Antibody Fv variants against a Chitinibacteraceae methylated-DNA–[protein]-cysteine S-methyltransferase

Target methyltransferase (possibly a single domain): MKMNLPFGAIEVIASENALVRLDFLSGQVVETAPANALLRETQQQLFAYAQNAKFQFDLPLRLDGTVHQLKVWHAIADIPVGATRRYLDIAQQIQSSPRAVGGACGRNPLPIVIPCHRIVAAHGLGGFNANRNGVDWMPIKRWLLAHEGIISKSEL

Starting Fv, with the heavy chain (HC) and light chain (LC) each numbered sequentially: VH: EVQLVESGGGLVQPGGSLRLSCVASGLTFSSYAMSWVRQAPGKGLEWVSAIRGFDGTTYYSDSVKGRFTISRDSSMNTLYLQMDSLRVEDTAVYFCARLVPIGLYLGGGRRYALAYWGQGTLVTVSS VL: QSVVTQPPSVSAAPGQKVTISCSGGSFGDEYVGVSWYQQLPGTAPKLLIYDNGKRPSGIPDRFSGSKSGTSATLDITGLQTGDEADYYCGTSATGDKLGVFGGGTKLTVL

Predicted complex (target, then binder):
Amino acid sequence: MKMNLPFGAIEVIASENALVRLDFLSGQVVETAPANALLRETQQQLFAYAQNAKFQFDLPLRLDGTVHQLKVWHAIADIPVGATRRYLDIAQQIQSSPRAVGGACGRNPLPIVIPCHRIVAAHGLGGFNANRNGVDWMPIKRWLLAHEGIISKSEL
Amino acid sequence: EVQLVESGGGLVQPGGSLRLSCVASGLTFSSYAMSWVRQAPGKGLEWVSAIRGFDGTTYYSDSVKGRFTISRDSSMNTLYLQMDSLRVEDTAVYFCARLVPIGLYLGGGRRYALAYWGQGTLVTVSS
Amino acid sequence: QSVVTQPPSVSAAPGQKVTISCSGGSFGDEYVGVSWYQQLPGTAPKLLIYDNGKRPSGIPDRFSGSKSGTSATLDITGLQTGDEADYYCGTSATGDKLGVFGGGTKLTVL
């Protein structure tokens, strides 16, 4: 399923009644109709989040990764709207390193829904997940943080 | 704000049936995870049933499985509990509650908390 | 089926601190979250604490929770007469099963 959001276009992929991947796309796309009830619900929840940053996603996810990746993604999922954590904070929480956390964060299969945009560095928005599938992540991360009230909309 | 209002409680004989309703307001979507929780007089809280928001999958405690049916009408923002083959031990205040997602569980499953509660409706099963 | 255990009652004077304990075998799993609910006399339960120690909006910070091993606690500081209630701990519901409540603890403020 392809759809346009205020920051850009995305593709959401489901398998066996769970979401498995969310990819950022270049430019605007011709939207595709959701193929099933899960993708239709996903589209509706993504639109609801775009209208109200406090919207809480309730979607089935299937996460496949190493034990370390799963620990990082679970810790990210616990960060509430309007809050941030530093890479060091997550690393201390799960007994890892900031570099390893950054690597797992960049491999997040479902950005937005697993809110890796809420992890920042001590000085600024943090290290690059600068190109995800050829799309610059930083403008998207800035939009999400501004939408959630963490940074000013003038910083976009 | 979210408001939940239960109705349909009353006195019923053992073996009888009753249908509880819960009308939700202040919600922007019809696909919510919802639950019934009961409290027998002078006793603690017990999970009865839940319905998952995104696909309508239903769950029941062992004490009610096969006798109770949870359902919803998404167009009316209404949750139901059909209670059949009622027993004296089903006597309780029945609360409607909304499950709010609070994080992930093992392998990407969702965790929930009971963040919004109705006032409850009393079901008395007695001859 | 897992069992969640609470003491039946605790008491403390106004202004003091009280700790309500809760235990369960599943609490040792780092992915199991413990929630706490307050039920004032004649009212519906209210969520106080979720995910071991997180507070919903509107819950004052004199309520705090923690989990260690198979044990969880709810701490109430600056105890007020209006805190007299039943307190329930329990596990989170998941996408494939219901949660479990403890038996409840009656707090008396003397």
């Amino acid at each position: 399923m392809k759809m346009n959001l205020p920051f850009g276009a995305i593709e959401v992929i489901a398998s066996e009644n769970a979401l498995v991947r969310l990819d950022f796309l270049s430019g605007q796309v011709v939207e595709t109709a959701p193929a099933n009830a899960l993708l239709r619900e996903t589209q509706q929840q993504l639109f609801a989040y775009a209208q109200n940053a406090k919207f809480q996603f309730d979607l089935p996810l299937r996460l496949d990764g190493t034990v370390h990746q799963l620990k990082v993604w679970h810790a990210i999922a616990d960060i509430p709207v309007g809050a941030t954590r530093r890479y060091l904070d997550i690393a201390q929480q799960i007994q890892s390193s900031p570099r390893a956390v950054g690597g797992a964060c960049g491999r997040n299969p479902l950005p937005i829904v697993i809110p890796c945009h809420r992890i920042v560095a001590a000085h600024g928005l943090g290290g690059f997940n600068a190109n995800r599938n050829g799309v610059d992540w930083m403008p998207i991360k800035r939009w999400l943080l501004a939408h959630e009230g963490i940074i000013s909309k003038s910083e976009l | 704000e979210v408001q939940l209002v239960e109705s349909g409680g009353g006195l019923v004989q053992p073996g009888g049936s009753l249908r509880l309703s819960c009308v939700a307001s202040g919600l922007t979507f019809s696909s919510y995870a919802m639950s019934w929780v009961r409290q027998a007089p002078g006793k603690g809280l017990e999970w009865v049933s839940a319905i998952r928001g995104f696909d309508g999958t239903t769950y029941y405690s062992d004490s009610v499985k096969g006798r109770f049916t949870i359902s919803r009408d998404s167009s009316m923002n209404t949750l139901y509990l059909q209670m059949d083959s009622l027993r004296v031990e089903d006597t309780a205040v029945y609360f409607c509650a909304r499950l709010v997602p609070i994080g992930l569980y093992l392998g990407g499953g969702r965790r929930y908390a009971l963040a919004y509660w109705g006032q409850g409706t009393l079901v008395t099963v007695s001859s | 089926q897992s069992v969640v255990t609470q003491p039946p009652s605790v008491s403390a004077a106004p202004g003091q601190k009280v700790t309500i304990s809760c235990s369960g075998g599943s609490f040792g799993d780092e992915y199991v979250g413990v929630s706490w609910y307050q039920q004032l006399p004649g009212t519906a339960p209210k969520l106080l604490i979720y995910d071991n120690g997180k507070r919903p909006s509107g819950i004052p910070d004199r309520f705090s929770g923690s989990k260690s091993g198979t044990s969880a606690t709810l701490d109430i500081t600056g105890l007020q007469t209006g805190d007299e209630a039943d307190y329930y701990c329990g596990t989170s519901a998941t996408g494939d099963k219901l949660g479990v409540f403890g038996g409840g603890t009656k707090l008396t403020v003397l």

All structures and shifts in binding were predicted by computation, and none was checked experimentally.

1. HC I102T changed a CDR-H3 isoleucine that only grazed target Asp78. Predicted affinity increased, and this mutant became the working design. Thr102 lay in marginal contact with target Ala77 and Asp78, and HC Phe29 gained packing against target Gln45. A smaller, polar side chain may sit more comfortably beside a carboxylate, although these faint contacts explained little.

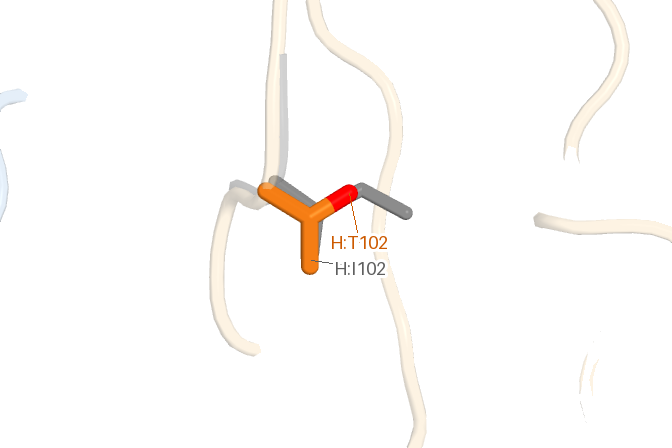
HC I102T, with no target residue near enough to draw; close-ups show old side chains in gray, new ones in orange and target residues in blue. Dashes in these pictures mark polar contacts in a single prediction; the text counts only contacts that most of the models share.

2. HC V100I, R110W and Y112K all fell in CDR-H3. Val100 had brushed target Gln56, Arg110 had lightly touched target Phe57, Asp58, Leu59 and Leu61, and Tyr112 had packed against and hydrogen-bonded to target Asp58. The set was predicted to be tolerated, with no clear gain, and was not kept. Trp110 packed against target Asp58 and Ala77 and hydrogen-bonded to the Leu59 backbone, while Lys112 formed a salt bridge with Asp58. HC Ser31 and Tyr32 gained packing on target Phe55, but HC Phe29 lost its own on Gln44, Gln45 and Phe55, so gains and losses may have cancelled.

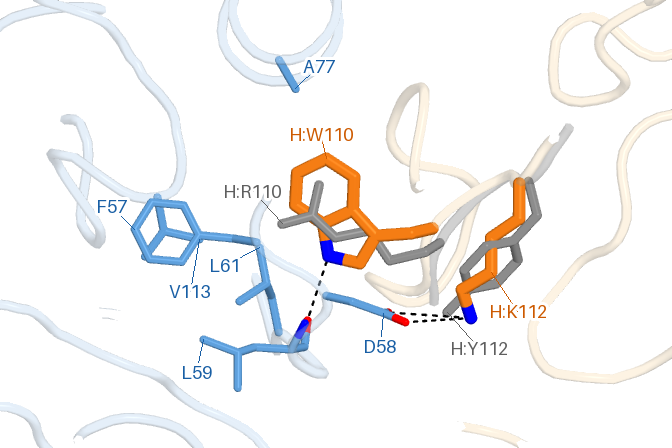
HC R110W and Y112K with target Phe57, Asp58, Leu59, Leu61 and Ala77.

3. HC T28Q and S31M in CDR-H1 were combined with HC G103S and G108A in CDR-H3. The original residues had made only glancing contacts with target Asn52, Glu41, Ala77/Asp78 and Leu61, respectively. A large predicted loss followed, and the complex could not be modelled reliably. Every change added bulk, which may have crowded the interface or restricted CDR-H3, but none could be singled out.

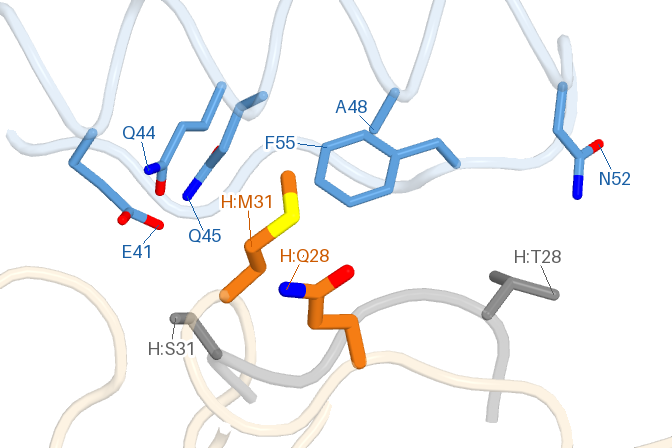
HC S31M and T28Q with target Glu41, Gln45, Asn52 and Phe55.

4. HC F54Y, in CDR-H2, was made together with HC V100I and R110W. Phe54 had packed against target Glu41, Asp58, Leu59 and Pro60, whereas Val100 and Arg110 had only skimmed the target's Gln56–Leu61 stretch. The combination was predicted to be strongly advantageous and became the working design. Tyr54 kept the same partners, Ile100 packed against target Gln56, and Trp110 hydrogen-bonded to the target Leu59 backbone. The HC Pro101 backbone also bonded to target Gln56. A closer fit along this loop probably helped. Mutant 2 shared Ile100 and Trp110 without benefit, so Tyr54 or the retention of Tyr112 seemed to matter.

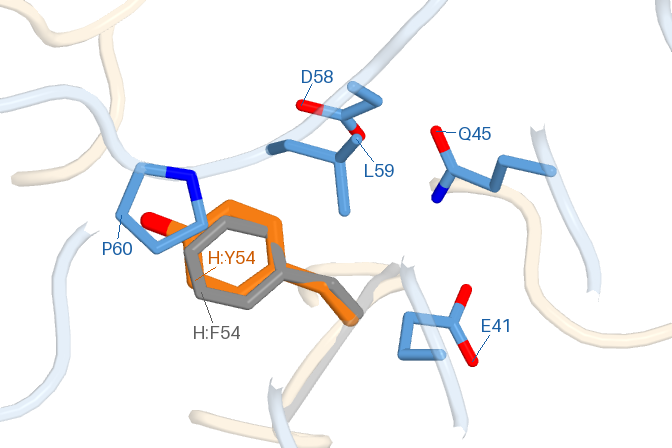
HC F54Y with target Glu41, Asp58, Leu59 and Pro60.

5. HC L104R and Y105F were joined by the framework change LC Y50M. In CDR-H3, Leu104 had packed against the target helix at His74 and Ala77, and Tyr105 had grazed His74. LC Tyr50 had just reached target Pro80. Predicted affinity decreased sharply, and no dependable binding mode emerged. Placing a charged arginine on a largely nonpolar patch was a plausible cause, though the other changes could have contributed.

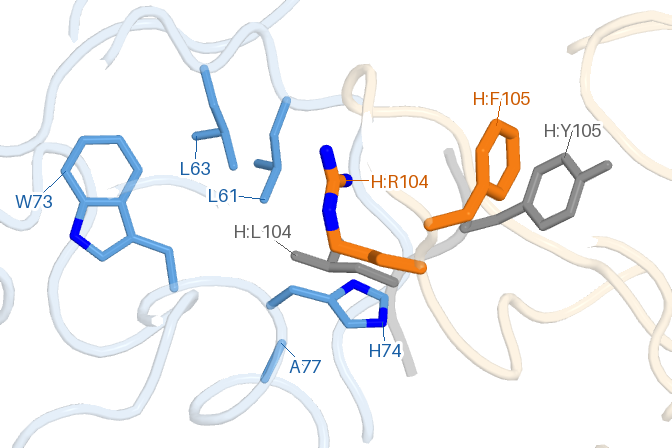
HC L104R and Y105F with target Leu61, Leu63, Trp73, His74 and Ala77.

6. This mutant carried HC Y54H, T102D and L104Y with LC Y50L. Tyr54 had rested on target Glu41 and Asp58–Pro60, and Leu104 on His74 and Ala77. Thr102 had lightly touched target Ala77 and Asp78, as LC Tyr50 had Pro80. The changes were predicted to be severely damaging, leaving the placement of the Fv uncertain. Asp102 may have been repelled by target Asp78, and both packing sites were reshaped at once.

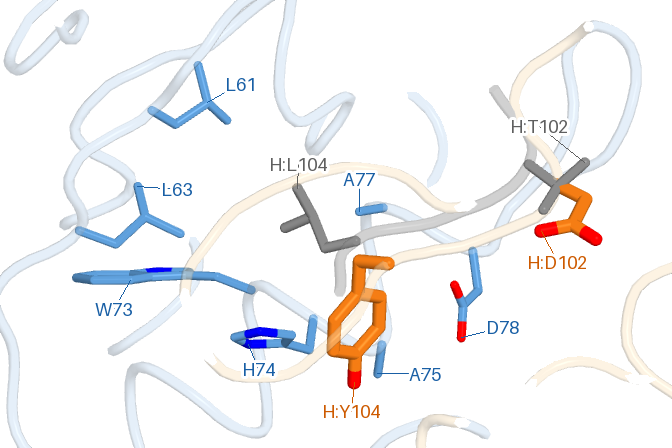
HC L104Y and T102D, overlaid on the earlier design's pose, with target Leu61, His74, Ala77 and Asp78.

7. HC A33N, L104S and W110Y replaced a CDR-H1 alanine at the edge of target Asp58, the leucine on target His74 and Ala77, and the tryptophan bonded to the target Leu59 backbone. The result was a large predicted loss, with no trustworthy model of the complex. Serine offers little nonpolar surface, and tyrosine cannot place a hydrogen-bond donor where the indole does; either could have contributed.

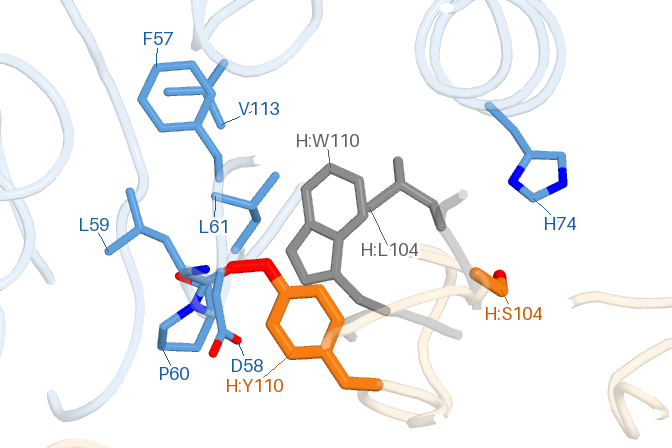
HC W110Y and L104S with target Asp58, Leu59, Leu61 and His74.

8. HC L106P and Y112K in CDR-H3 were combined with LC A93F and G95S in CDR-L3. Only Tyr112 had held a steady contact, packing against and hydrogen-bonding to target Asp58. There was a predicted gain, and the mutant was adopted as the working design. Lys112 kept the packing and formed a salt bridge with Asp58, Pro106 grazed target His74, and the new LC residues made no lasting contact. Much as in mutant 2, CDR-H1 traded the Phe29 packing for other contacts: HC Ser31 packed against target Gln45 and Phe55, and HC Tyr32 bonded to the Gln56 backbone. Charge pairing and a stiffer CDR-H3 may both have helped, but neither was isolated.

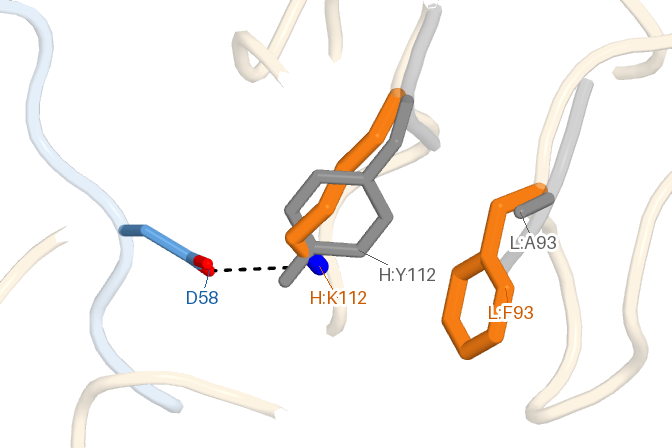
HC Y112K and LC A93F with target Asp58.

9. HC S31G, HC P101L and LC Y31L each changed an interface residue. Ser31 had hydrogen-bonded to target Glu41 and packed against Gln45 and Phe55. Pro101 had packed against target Gln56 and bonded to it through its own backbone, and Tyr31 of CDR-L1 had rested on target His74. Predicted affinity decreased greatly, and the complex was too uncertain to interpret. Removing a hydroxyl, a backbone constraint and an aromatic ring probably weakened several sites together.

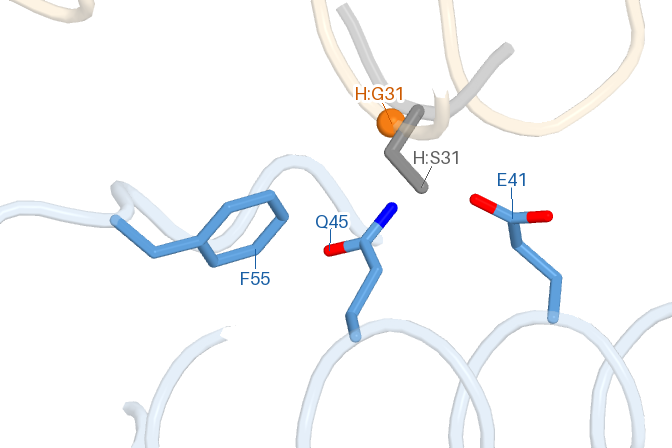
HC S31G with target Glu41, Gln45 and Phe55.

10. HC Y54W, P101K and L104F were made with LC K54W in CDR-L2. Tyr54 had covered target Glu41 and Asp58–Pro60, Pro101 had held Gln56, and Leu104 had by now packed against Leu61, His74, Ala77 and Ile114. LC Lys54 had bonded to the target Asp78 backbone. This set was predicted to be highly damaging and gave no credible docked structure. The larger side chains may not have fitted surfaces that were already closely matched.

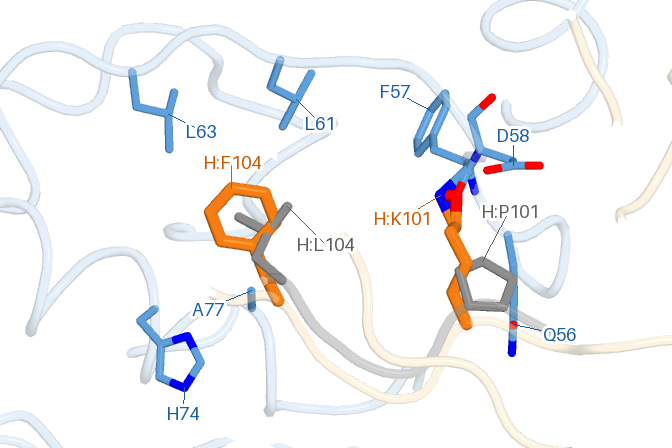
HC L104F and P101K with target Gln56, Leu61, His74 and Ala77.

11. HC R52F changed a CDR-H2 arginine that made only slight contact with target Asp58. On its own, it produced a large predicted loss. Phe52 had no steady target contact, and HC Tyr54 lost its packing on target Asp58 while gaining Leu38. The contacts of HC Ser31 with target Gln45 and of HC Tyr32 with the Gln56 backbone disappeared, although LC Lys54 gained a salt bridge with target Asp78. Arg52 may have offset the charge of Asp58 or positioned its neighbours, roles that its light contact would understate.

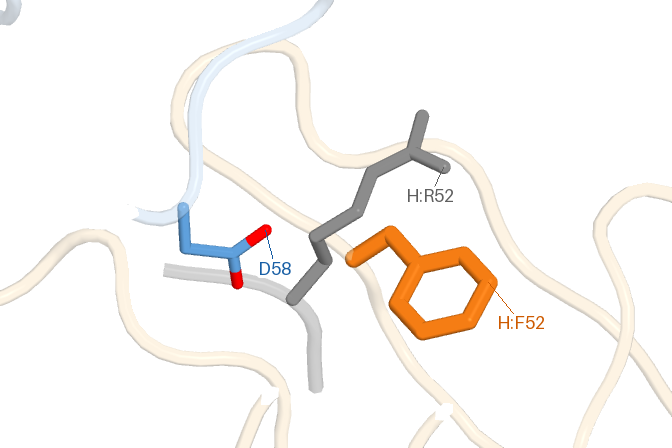
HC R52F with target Asp58.

12. HC Y32D, A33V and R111K were combined with LC Y50D. Tyr32 had packed against target Phe55 and bonded to the Gln56 backbone, and Arg111 had formed a salt bridge with target Asp78. Ala33 and LC Tyr50 had brushed target Asp58 and Pro80, respectively. Predicted affinity decreased steeply. None of the new residues engaged the target steadily, not even the still-positive Lys111. HC Phe29 replaced Ser31 on target Phe55, and HC Tyr54 left Asp58 for Ala37 and Leu38. Losing the Tyr32 ring and adding carboxylates near an acidic surface may have shifted the Fv.

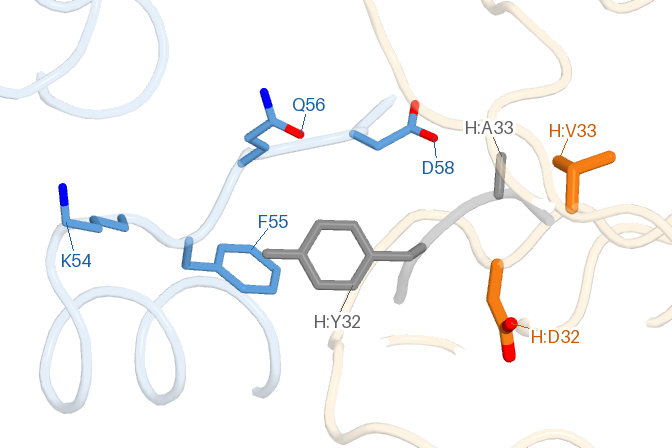
HC Y32D and A33V with target Lys54, Phe55, Gln56 and Asp58.

13. HC K112V replaced the lysine that packed against and formed a salt bridge with target Asp58. This single change was predicted to be severely damaging, and no reliable complex was obtained. Both tyrosine and lysine had served here, suggesting a need for a long side chain with a polar tip that reaches Asp58. Valine offers neither feature.

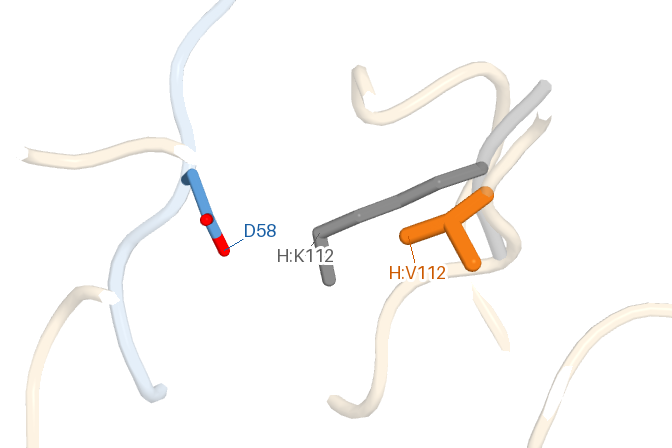
HC K112V with target Asp58.

14. HC G103P changed a CDR-H3 glycine lying lightly against target Ala77 and Asp78. A large predicted loss resulted, with no well-defined binding mode. Glycine probably allowed a backbone conformation or a close approach to the helix that proline could not. Mutant 3, which included Ser103, was consistent with this reading.

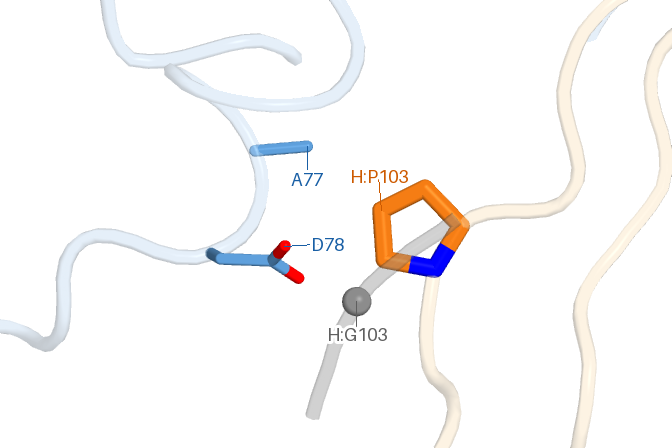
HC G103P with target Ala77 and Asp78.

15. HC S30N, A33G and Y105V were made with LC K54R. The three HC residues had only grazed target Glu41/Gln44, Asp58 and His74, respectively, while LC Lys54 had bonded to the target Asp78 backbone. The changes were predicted to be tolerated, leaving affinity about level, and were not carried forward. Asn30 and Gly33 had no steady contact, and the Val105 backbone hydrogen-bonded to target His74. That bond may have been offset by LC Arg54 approaching the like charge of target Arg85, and by lost packing of HC Ile100 on target Gln56 and HC Leu104 on Ile114.

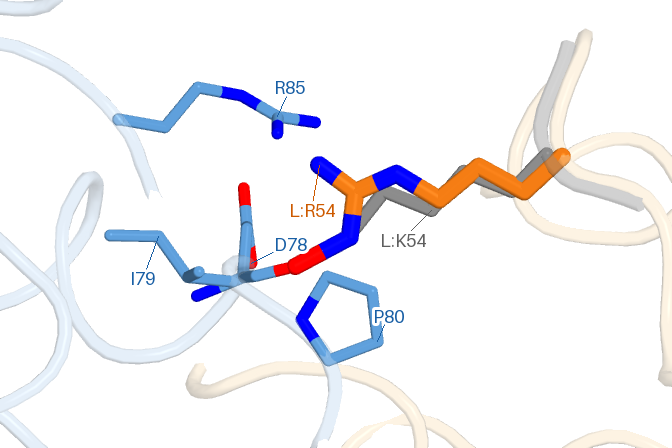
LC K54R with target Asp78, Ile79, Pro80 and Arg85.

16. HC Y54T, T102N and L104F changed the ring lying on target Glu41 and Asp58–Pro60, the threonine beside Ala77 and Asp78, and the leucine among Leu61, His74, Ala77 and Ile114. Predicted affinity decreased heavily, and the Fv could not be placed with any certainty. Threonine probably could not replace the broad aromatic surface at position 54, and phenylalanine may have fitted the leucine site poorly.

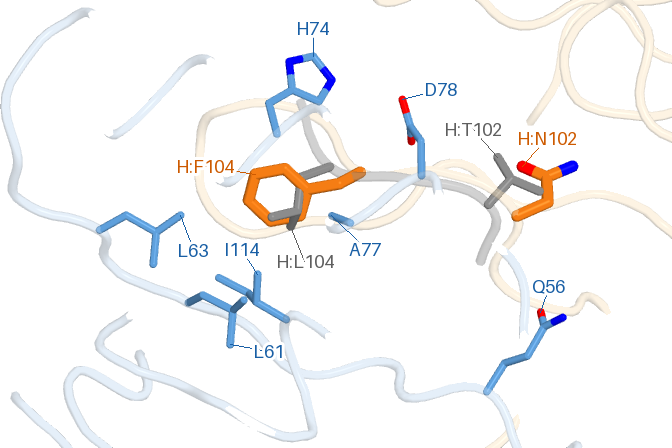
HC L104F and T102N with target Leu61, His74, Ala77, Asp78 and Ile114.

Mutant 8 was the best design overall, with a confidently modelled interface and a large predicted gain over the starting Fv. It carried HC F54Y, V100I, I102T, L106P, R110W and Y112K, together with LC A93F and G95S.

Final sequence: VH: EVQLVESGGGLVQPGGSLRLSCVASGLTFSSYAMSWVRQAPGKGLEWVSAIRGYDGTTYYSDSVKGRFTISRDSSMNTLYLQMDSLRVEDTAVYFCARLIPTGLYPGGGWRKALAYWGQGTLVTVSS VL: QSVVTQPPSVSAAPGQKVTISCSGGSFGDEYVGVSWYQQLPGTAPKLLIYDNGKRPSGIPDRFSGSKSGTSATLDITGLQTGDEADYYCGTSFTSDKLGVFGGGTKLTVL

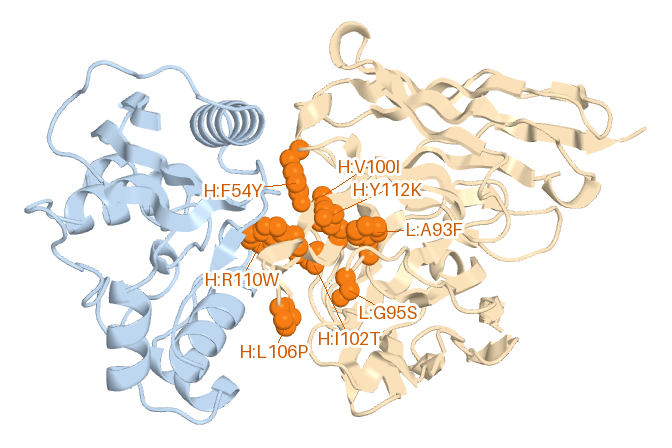
The final complex, with the target in pale blue, the Fv in pale orange and side chains that differ from the start as orange spheres.

The predictions favored a binder that gripped the target's Phe55–Leu61 stretch and the helices beside it. Target Asp58 was central, calling for a long polar or cationic partner at HC 112 and retention of the nearby HC Arg52. Around it, the favored residues were an aromatic at HC 54, preferably tyrosine, over target Pro60; HC Trp110 bonded to the Leu59 backbone; and HC Ile100 and Pro101 against Gln56. HC Ser31 and Tyr32 supplied hydroxyl and aromatic groups for target Glu41, Gln45 and Phe55. At the target's His74–Asp78 helix, the models favored the small HC Thr102 and Gly103, aliphatic HC Leu104, cationic HC Arg111 opposite Asp78, and LC Tyr31 on His74.

The clearest changes to avoid were HC R52F, G103P and K112V, each predicted to be highly damaging alone. Every mutant that replaced HC Leu104, HC Pro101 or LC Tyr50, or added an aspartate near the interface, also showed a large predicted loss, although these changes were only ever tested alongside others.